Engineer: The target is a Mut7-C RNAse domain-containing protein from Roseivirga, possibly just one domain of it, and the binder is an antibody Fv.

Target sequence: MRCSSGKIQYDSQQLAEDALIDQHIYKGFAEHQGPQNVYECRDCGYWHMTSKNAERLPRLQEMIDSGEMRKKQQASQWERRF

Starting Fv: VH: QVQLQQSGAELARPGASVKLSCKASGYSLFFGLFQWLKQRPGQGLEWIGAISPRTGKTKFTQKFKDKATLTADKSSTTAYMQLSSLASEDSAVYYCARQDLEDMRLMYWGQGTTLTVSS VL: QAVVTQESALTTSPGETVTLTCRSSTGAVTTSNYANWVQEKPDHLFTGLIGGTSNRNPGVPARFSGSLIGDKAALIITGAQTEDEAIYFCALMYDFYWVFGGGTKLTVL

Here is the predicted structure of the unmutated complex.
Amino acid sequence: MRCSSGKIQYDSQQLAEDALIDQHIYKGFAEHQGPQNVYECRDCGYWHMTSKNAERLPRLQEMIDSGEMRKKQQASQWERRF
Amino acid sequence: QVQLQQSGAELARPGASVKLSCKASGYSLFFGLFQWLKQRPGQGLEWIGAISPRTGKTKFTQKFKDKATLTADKSSTTAYMQLSSLASEDSAVYYCARQDLEDMRLMYWGQGTTLTVSS
Amino acid sequence: QAVVTQESALTTSPGETVTLTCRSSTGAVTTSNYANWVQEKPDHLFTGLIGGTSNRNPGVPARFSGSLIGDKAALIITGAQTEDEAIYFCALMYDFYWVFGGGTKLTVL
Repeated sequence: MRCSSGKIQYDSQQLAEDALIDQHIYKGFAEHQGPQNVYECRDCGYWHMTSKNAERLPRLQEMIDSGEMRKKQQASQWERRF
Repeated sequence: QVQLQQSGAELARPGASVKLSCKASGYSLFFGLFQWLKQRPGQGLEWIGAISPRTGKTKFTQKFKDKATLTADKSSTTAYMQLSSLASEDSAVYYCARQDLEDMRLMYWGQGTTLTVSS
Repeated sequence: QAVVTQESALTTSPGETVTLTCRSSTGAVTTSNYANWVQEKPDHLFTGLIGGTSNRNPGVPARFSGSLIGDKAALIITGAQTEDEAIYFCALMYDFYWVFGGGTKLTVL
């Protein structure tokens, strides 16, 4: 589903955050690439991802700092070759 | 703690099909493959195939590519194996196992499902 | 088709160090085979011990270690215990396909 803004609509904060993390893992984004956080849209009432003027989602930052994001990106690359 | 719970024992006649299940609890669908194995009485383990629940991709040994069909339901973290055209040689205990994608460890194993094929 | 070969049986005593080996018919075992060691206890209870050659699964006692020794993968049990009496399977990955060995019956007397 898409908002009138053209953005994908997520039913909850948790769903939007999970999708953001999955996108980072699957797309292999470098630290400052891709969406950085989620927000609740005042216009449609659903949740969206954003890459603009956002503090990084704490869960994303924790995964980057611990090295977990890099490990999961490498695992995703292996899985794609499967 | 991750656990794999397999479906109960099956009794089938030759020529029938059965669908076995393997439910993972406490584990993210984003990471891991379901593996399926066969153990006949008094014998070792034989690898059947694997499925990625995230992508739906599968691989099989040549022996099982026309015998087994693997599917997975991402929302319930359950994998399924359907065995078709059953014969007496299909009588065995069937295991699922979960492989990680970082170190390729076959970390978690189900308790097994006994299939008996008799006329 | 690759064949994975293990000792059929080994006997050890409590406190001893024992090494189980895993040989590939295709040549030397490498880290690209992601060697796995799996324990089978009665009654068909399977536990993954080690994968990716040397990486212990969570909860596996430190006395279990894995490595490559010469052309083989090895499971080393340092200070064997009576509860380690079991069948140990090796599995090697070839191009995304697993091949299991025949298993080693370890007796601890």

Where is the site?

Analyst: It covers target I25, Y26, K71, K72, A75, S76, W78, E79 and R81 in helices, plus F82 in a loop. Antibody residues are marked heavy or light and numbered sequentially along each chain; unmarked residues are the target's. All structures and binding effects here are computed, so they are plausible estimates rather than measurements.

Engineer: What does heavy S52L+L101I do?

Analyst: It is predicted to be tolerated, with no real change, so the parent sequence stays. Isoleucine covers A75, W78 and E79 as leucine does. Heavy L52 cannot make serine's hydrogen bond to E79, but new salt bridges from heavy E102 to K72 and heavy D103 to K71 may compensate.

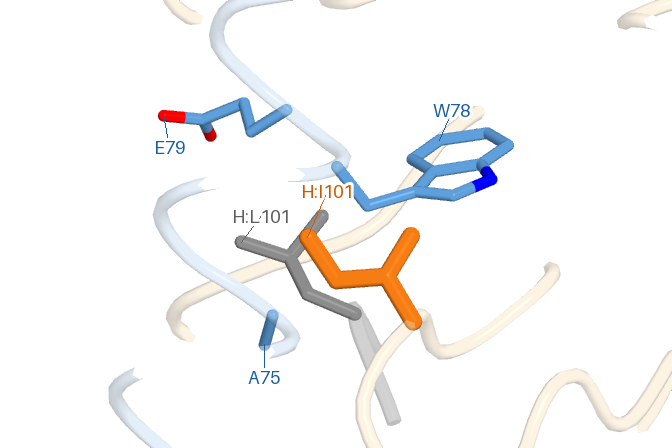
Heavy L101I beside A75, W78 and E79, with the old side chain gray, the new one orange and target residues blue. Dashes in these pictures mark polar contacts in a single prediction; the text goes by what most predictions agree on, which may be fewer bonds.

Engineer: And heavy F30T+M104Q with light N57V?

Analyst: This candidate is expected to be a stronger binder and becomes the parent sequence. Heavy Q104 lies against W78 as methionine did, while the other two new residues make no lasting contact. Light Y34 gains a hydrogen bond to W78 and heavy E102 pairs with K72, which may outweigh lost packing on I25 and E79.

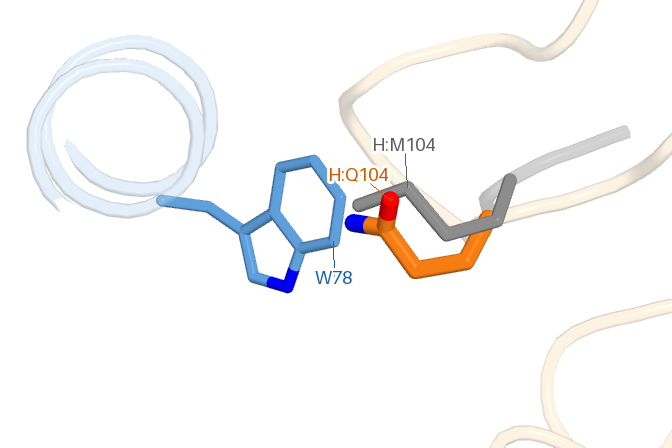
Heavy M104Q beside W78.

Engineer: What about heavy G32V+D100E?

Analyst: It is predicted to bind more tightly, and both substitutions carry forward. Neither position holds the target, before or after. Heavy S52 loses its hydrogen bond to E79, but heavy F31 settles against I25, K72 and S76, suggesting an indirect benefit through loop shape.

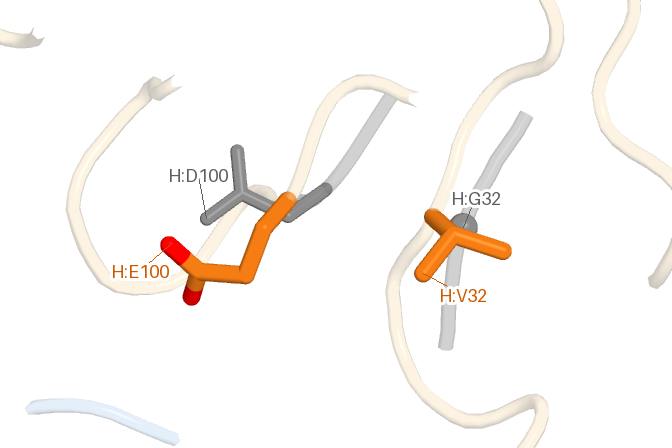
Heavy G32V and D100E, with no target residue close enough to draw.

Engineer: Suppose heavy S52L+L101I returns, this time with heavy Q104T?

Analyst: That is less likely to bind, by the model, and is dropped. The shorter threonine does not reach W78, and light Y34 stops packing there too. Heavy Q104T is the likeliest cause, although the other two were tolerated on a different parent sequence.

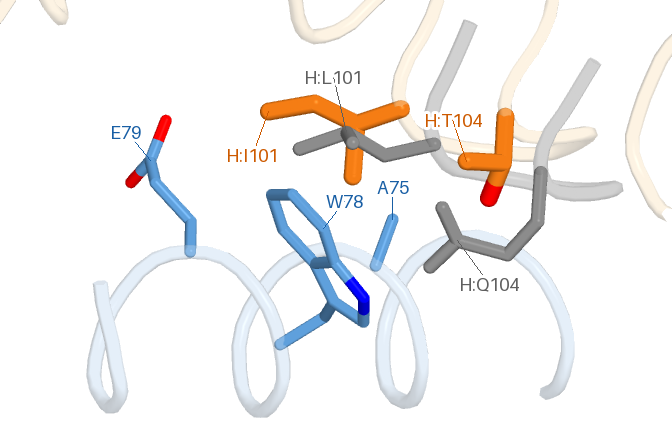
Heavy L101I and Q104T near A75, W78 and E79.

Engineer: How does heavy L29S+F34Y+S52N fare?

Analyst: It is predicted to be advantageous and becomes the parent sequence. Heavy S52 touched only F82; asparagine also reaches E79, where its amide can donate a hydrogen bond. Heavy D103 now packs against K71. The other two substitutions make no steady contact, though they may contribute indirectly.

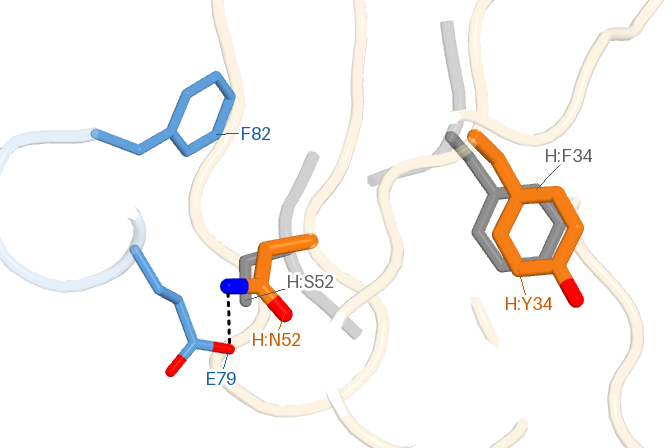
Heavy S52N and F34Y, with E79 and F82.

Engineer: Next, heavy L101H+E102D+R105P?

Analyst: A much weaker binder is expected, so the parent sequence stands. Histidine gives up leucine's contacts with A75, W78 and E79, aspartate leaves K71 and K72, and proline only grazes W78. The antibody shifts, taking heavy F31 off I25, Y26 and S76.

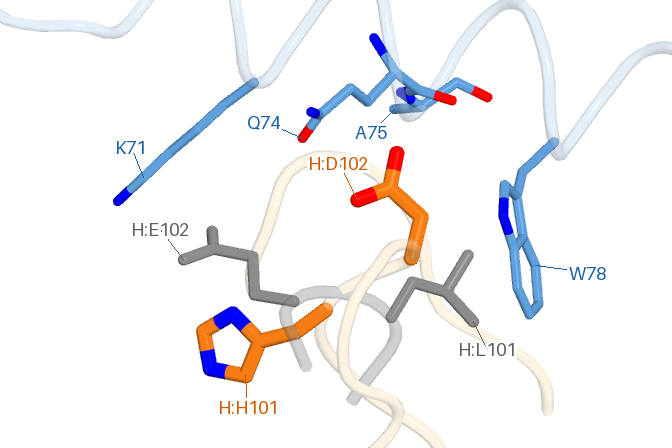
Heavy E102D and L101H near K71, Q74, A75 and W78, with the old binder overlaid on the new pose.

Engineer: What happens with heavy F31M+E102D+Q104E?

Analyst: It is predicted to bind far more weakly and is set aside. Methionine keeps only A75 and S76 from the aromatic ring's broad footprint. Heavy D102 loses both lysines, perhaps through shorter reach, and heavy E104 leaves W78. Heavy D103 also releases K71.

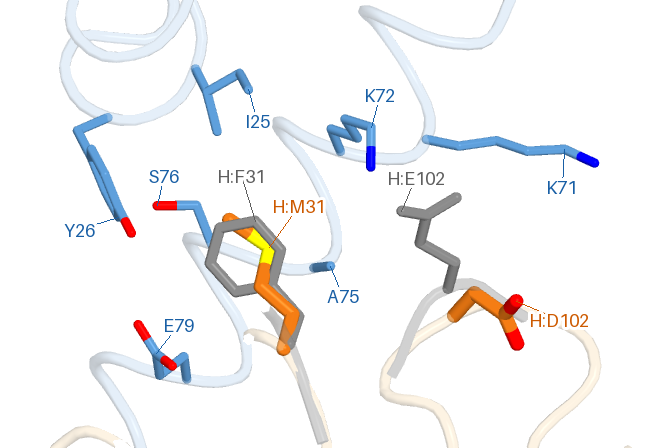
Heavy F31M and E102D with I25, Y26, K71, K72, A75, S76 and E79.

Engineer: And heavy L101F with light F96Y?

Analyst: The pair is predicted to be severely damaging and is not kept. Both rings retain the old contacts, and tyrosine adds a hydrogen bond to the W78 backbone. Yet heavy L33 loses W78 and heavy D103 loses K71, so the added bulk may displace other contacts.

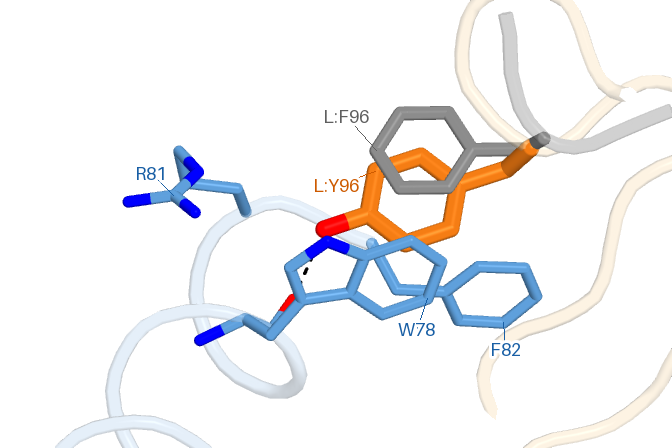
Light F96Y beside W78, R81 and F82.

Engineer: What of heavy F31D+D103Y with light Y34F?

Analyst: By the model, it is much less likely to bind, and it is discarded. Aspartate replaces the ring's packing with a negative charge near E79, probably a repulsive one. Heavy Y103 trades the K71 salt bridge for a hydrogen bond, and light F34 lacks the hydroxyl that bonded to W78.

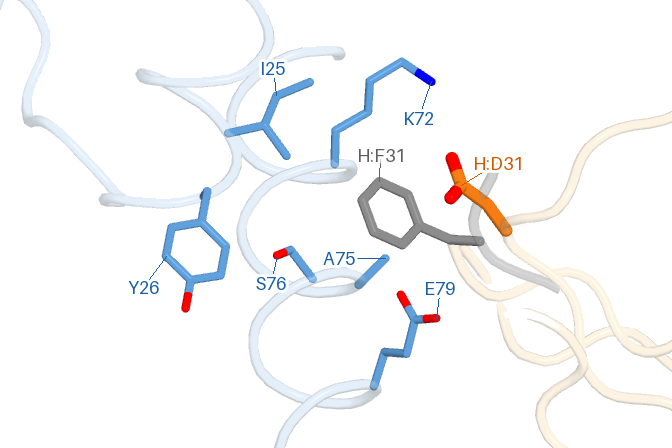
Heavy F31D with I25, Y26, K72, A75, S76 and E79.

Engineer: How about heavy L33E+L101K?

Analyst: It is expected to be a far weaker binder and goes no further. No reliable bound arrangement emerges, so the new contacts are unknown. Both leucines lay against W78, and burying charges there is plausibly costly.

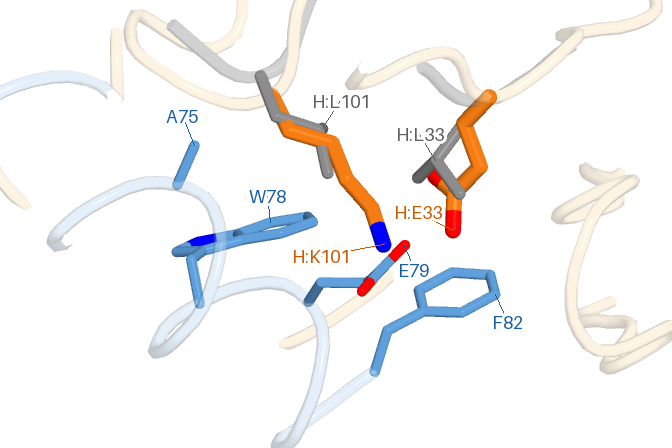
Heavy L101K and L33E overlaid on the earlier pose, near A75, W78, E79 and F82.

Engineer: And heavy L33F+A50V+L101F?

Analyst: Binding is predicted to be much weaker, leaving the parent sequence in place. The larger side chains keep their partners among A75, W78, E79 and F82, but the salt bridges to K71 and K72 disappear. Crowding may push the heavy CDR3 loop out of position.

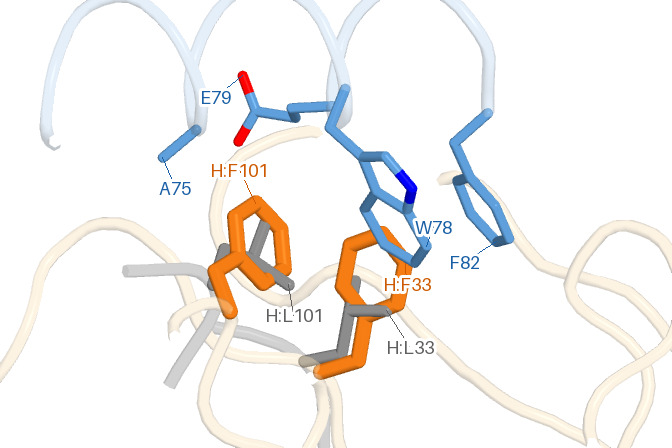
Heavy L101F and L33F with A75, W78, E79 and F82.

Engineer: What does heavy T58K+E102R+D103G give?

Analyst: An expected weaker binder, which is not adopted. Heavy R102 pairs with E68 but brings positive charge close to K72, while glycine abandons K71. The new salt bridge apparently cannot replace the old ones. Heavy position 58 only brushes F82 either way.

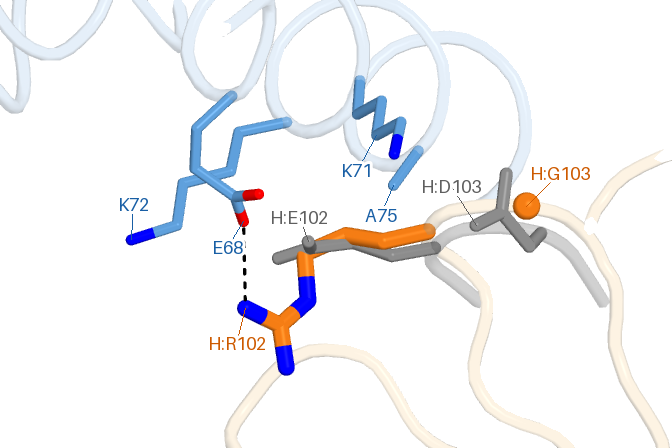
Heavy E102R and D103G near E68, K71, K72 and A75.

Engineer: Then heavy F31L+K57R+Q104L?

Analyst: It is predicted to bind more weakly and is left behind. Heavy L31 picks up K72 but loses I25 and E79. Heavy L104 still touches W78, though light Y34 loses its hydrogen bond there. New hydrogen bonds from heavy R57 to the R80 backbone and heavy T30 to Y26 seem insufficient.

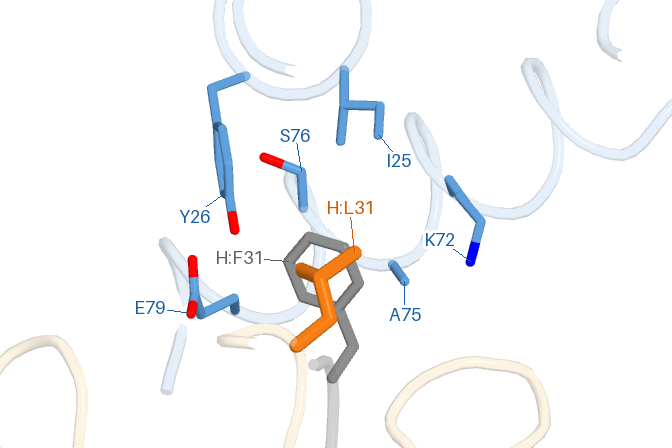
Heavy F31L with I25, Y26, K72, A75, S76 and E79.

Engineer: What about heavy F31E+E102D?

Analyst: This is predicted to be highly damaging, so nothing carries forward. The complex is too uncertain to read contacts from. Presumably an acid suits the ring's place beside E79 poorly, and the shortened heavy 102 side chain may again miss K72.

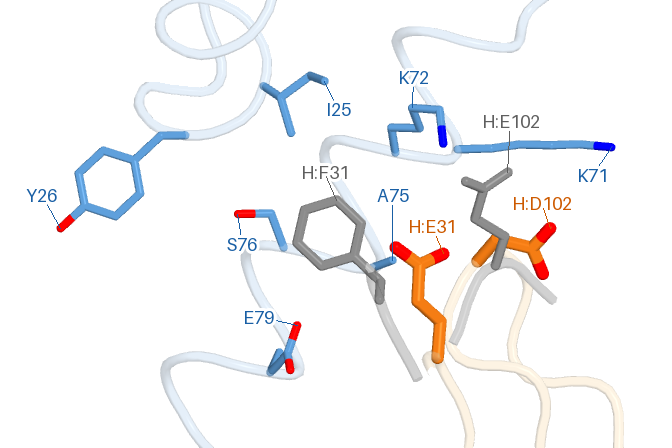
Heavy F31E and E102D with I25, Y26, K71, K72, A75, S76 and E79.

Engineer: How does heavy L33W+Q99L+Q104R come out?

Analyst: Far less likely to bind, by the model, and it is dropped. Tryptophan hydrogen-bonds to E79 but surrenders leucine's packing on W78 and F82. Neither heavy L99 nor heavy R104 holds W78, and heavy A50 and N52 come off F82, suggesting the large ring fits badly.

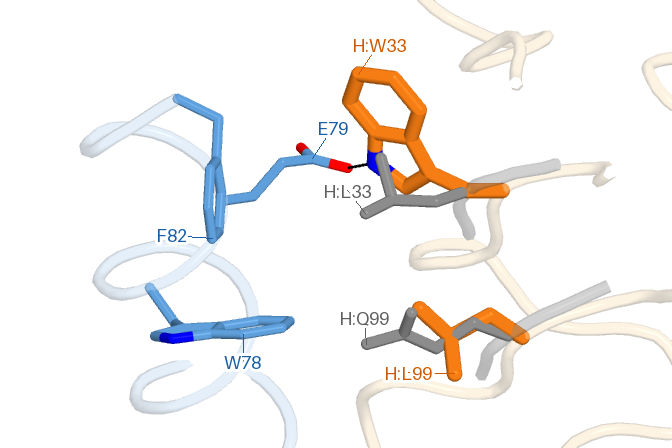
Heavy L33W and Q99L near W78, E79 and F82.

Engineer: And heavy V32G+L101Y+Q104A?

Analyst: A much weaker binder is expected, and the parent sequence remains. Glycine's backbone bonds to E79, but heavy N52 loses its own bond there. Heavy Y101, A104 and L33 all lose W78, which probably matters more.

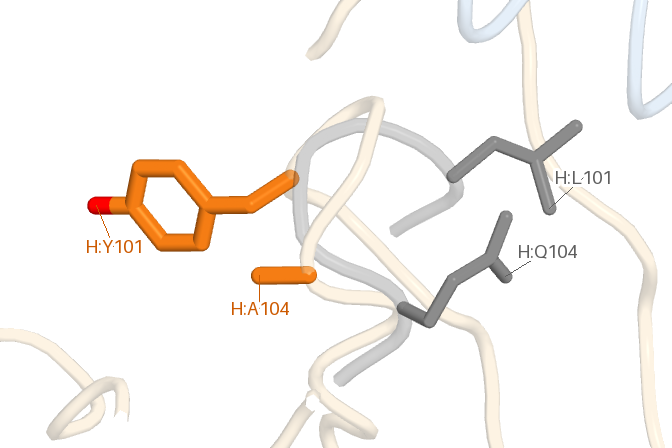
Heavy L101Y and Q104A, with the old binder overlaid on the new pose and no target residue close enough to draw.

Engineer: What about heavy F31H+L33I with light F96N?

Analyst: It is predicted to be damaging and is not retained. Histidine exchanges broad packing for a hydrogen bond to E79, and light N96 keeps F82 but loses W78 and R81. Heavy I33 preserves leucine's contacts, so the two lost phenylalanines are the likelier explanation.

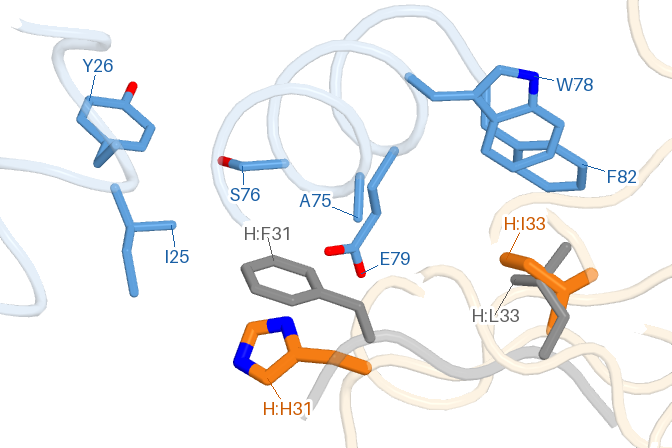
Heavy F31H and L33I with I25, Y26, A75, S76, W78, E79 and F82.

Engineer: And heavy Q99I+E102V with light N55S?

Analyst: It is predicted to bind far more weakly and is set aside. Valine still touches K71 but cannot form the K72 salt bridge. The other two positions have little or no target contact, so the contacts do not explain why heavy L33 also leaves W78.

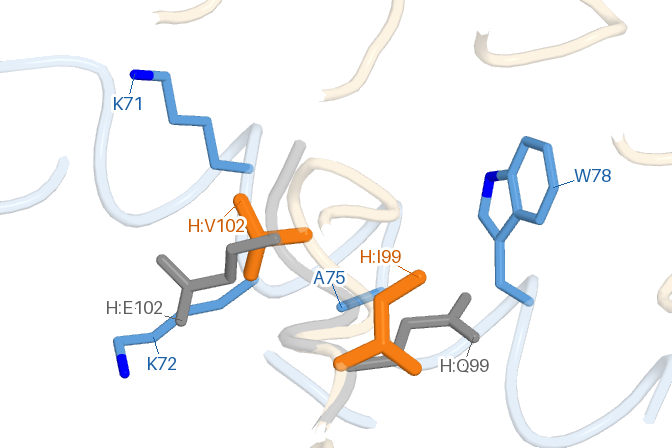
Heavy E102V and Q99I near K71, K72, A75 and W78.

Engineer: Which design is best overall?

Analyst: The one carrying heavy L29S+F30T+G32V+F34Y+S52N+D100E+M104Q and light N57V. It is expected to be a much stronger binder than the start, with moderate confidence in its interface.

Final Fv: VH: QVQLQQSGAELARPGASVKLSCKASGYSSTFVLYQWLKQRPGQGLEWIGAINPRTGKTKFTQKFKDKATLTADKSSTTAYMQLSSLASEDSAVYYCARQELEDQRLMYWGQGTTLTVSS VL: QAVVTQESALTTSPGETVTLTCRSSTGAVTTSNYANWVQEKPDHLFTGLIGGTSNRVPGVPARFSGSLIGDKAALIITGAQTEDEAIYFCALMYDFYWVFGGGTKLTVL

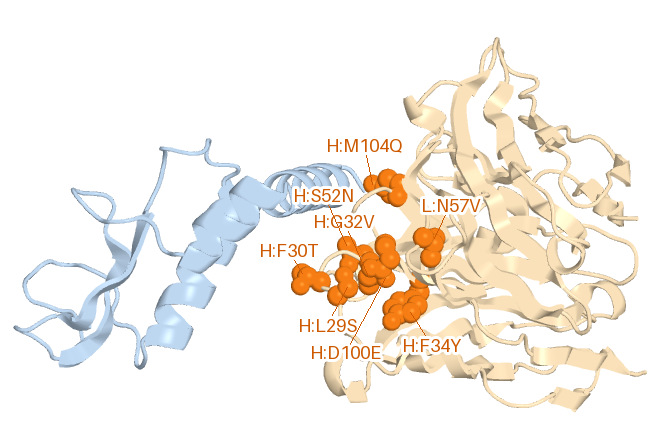
The final complex, with the target pale blue, the binder pale orange and side chains that differ from the start as orange spheres.

Engineer: So what does this target want from a binder?

Analyst: The substitutions come in groups, so individual roles are inferred. The predictions favor a close hydrophobic fit around W78 and F82, with medium aliphatic side chains at heavy 33 and 101 and phenylalanine at light 96. Light Y34 and heavy Q104 complete the surroundings of W78. Phenylalanine at heavy 31 spans I25, Y26, A75, S76 and E79.

Around that core, they favor heavy N52 and R54 as polar partners for E79, and acidic heavy E102 and D103 facing K72 and K71. They disfavor charges or bulky rings at heavy 33 and 101, acids at heavy 31, shortening or neutralizing heavy E102, and trading broad packing for a hydrogen bond.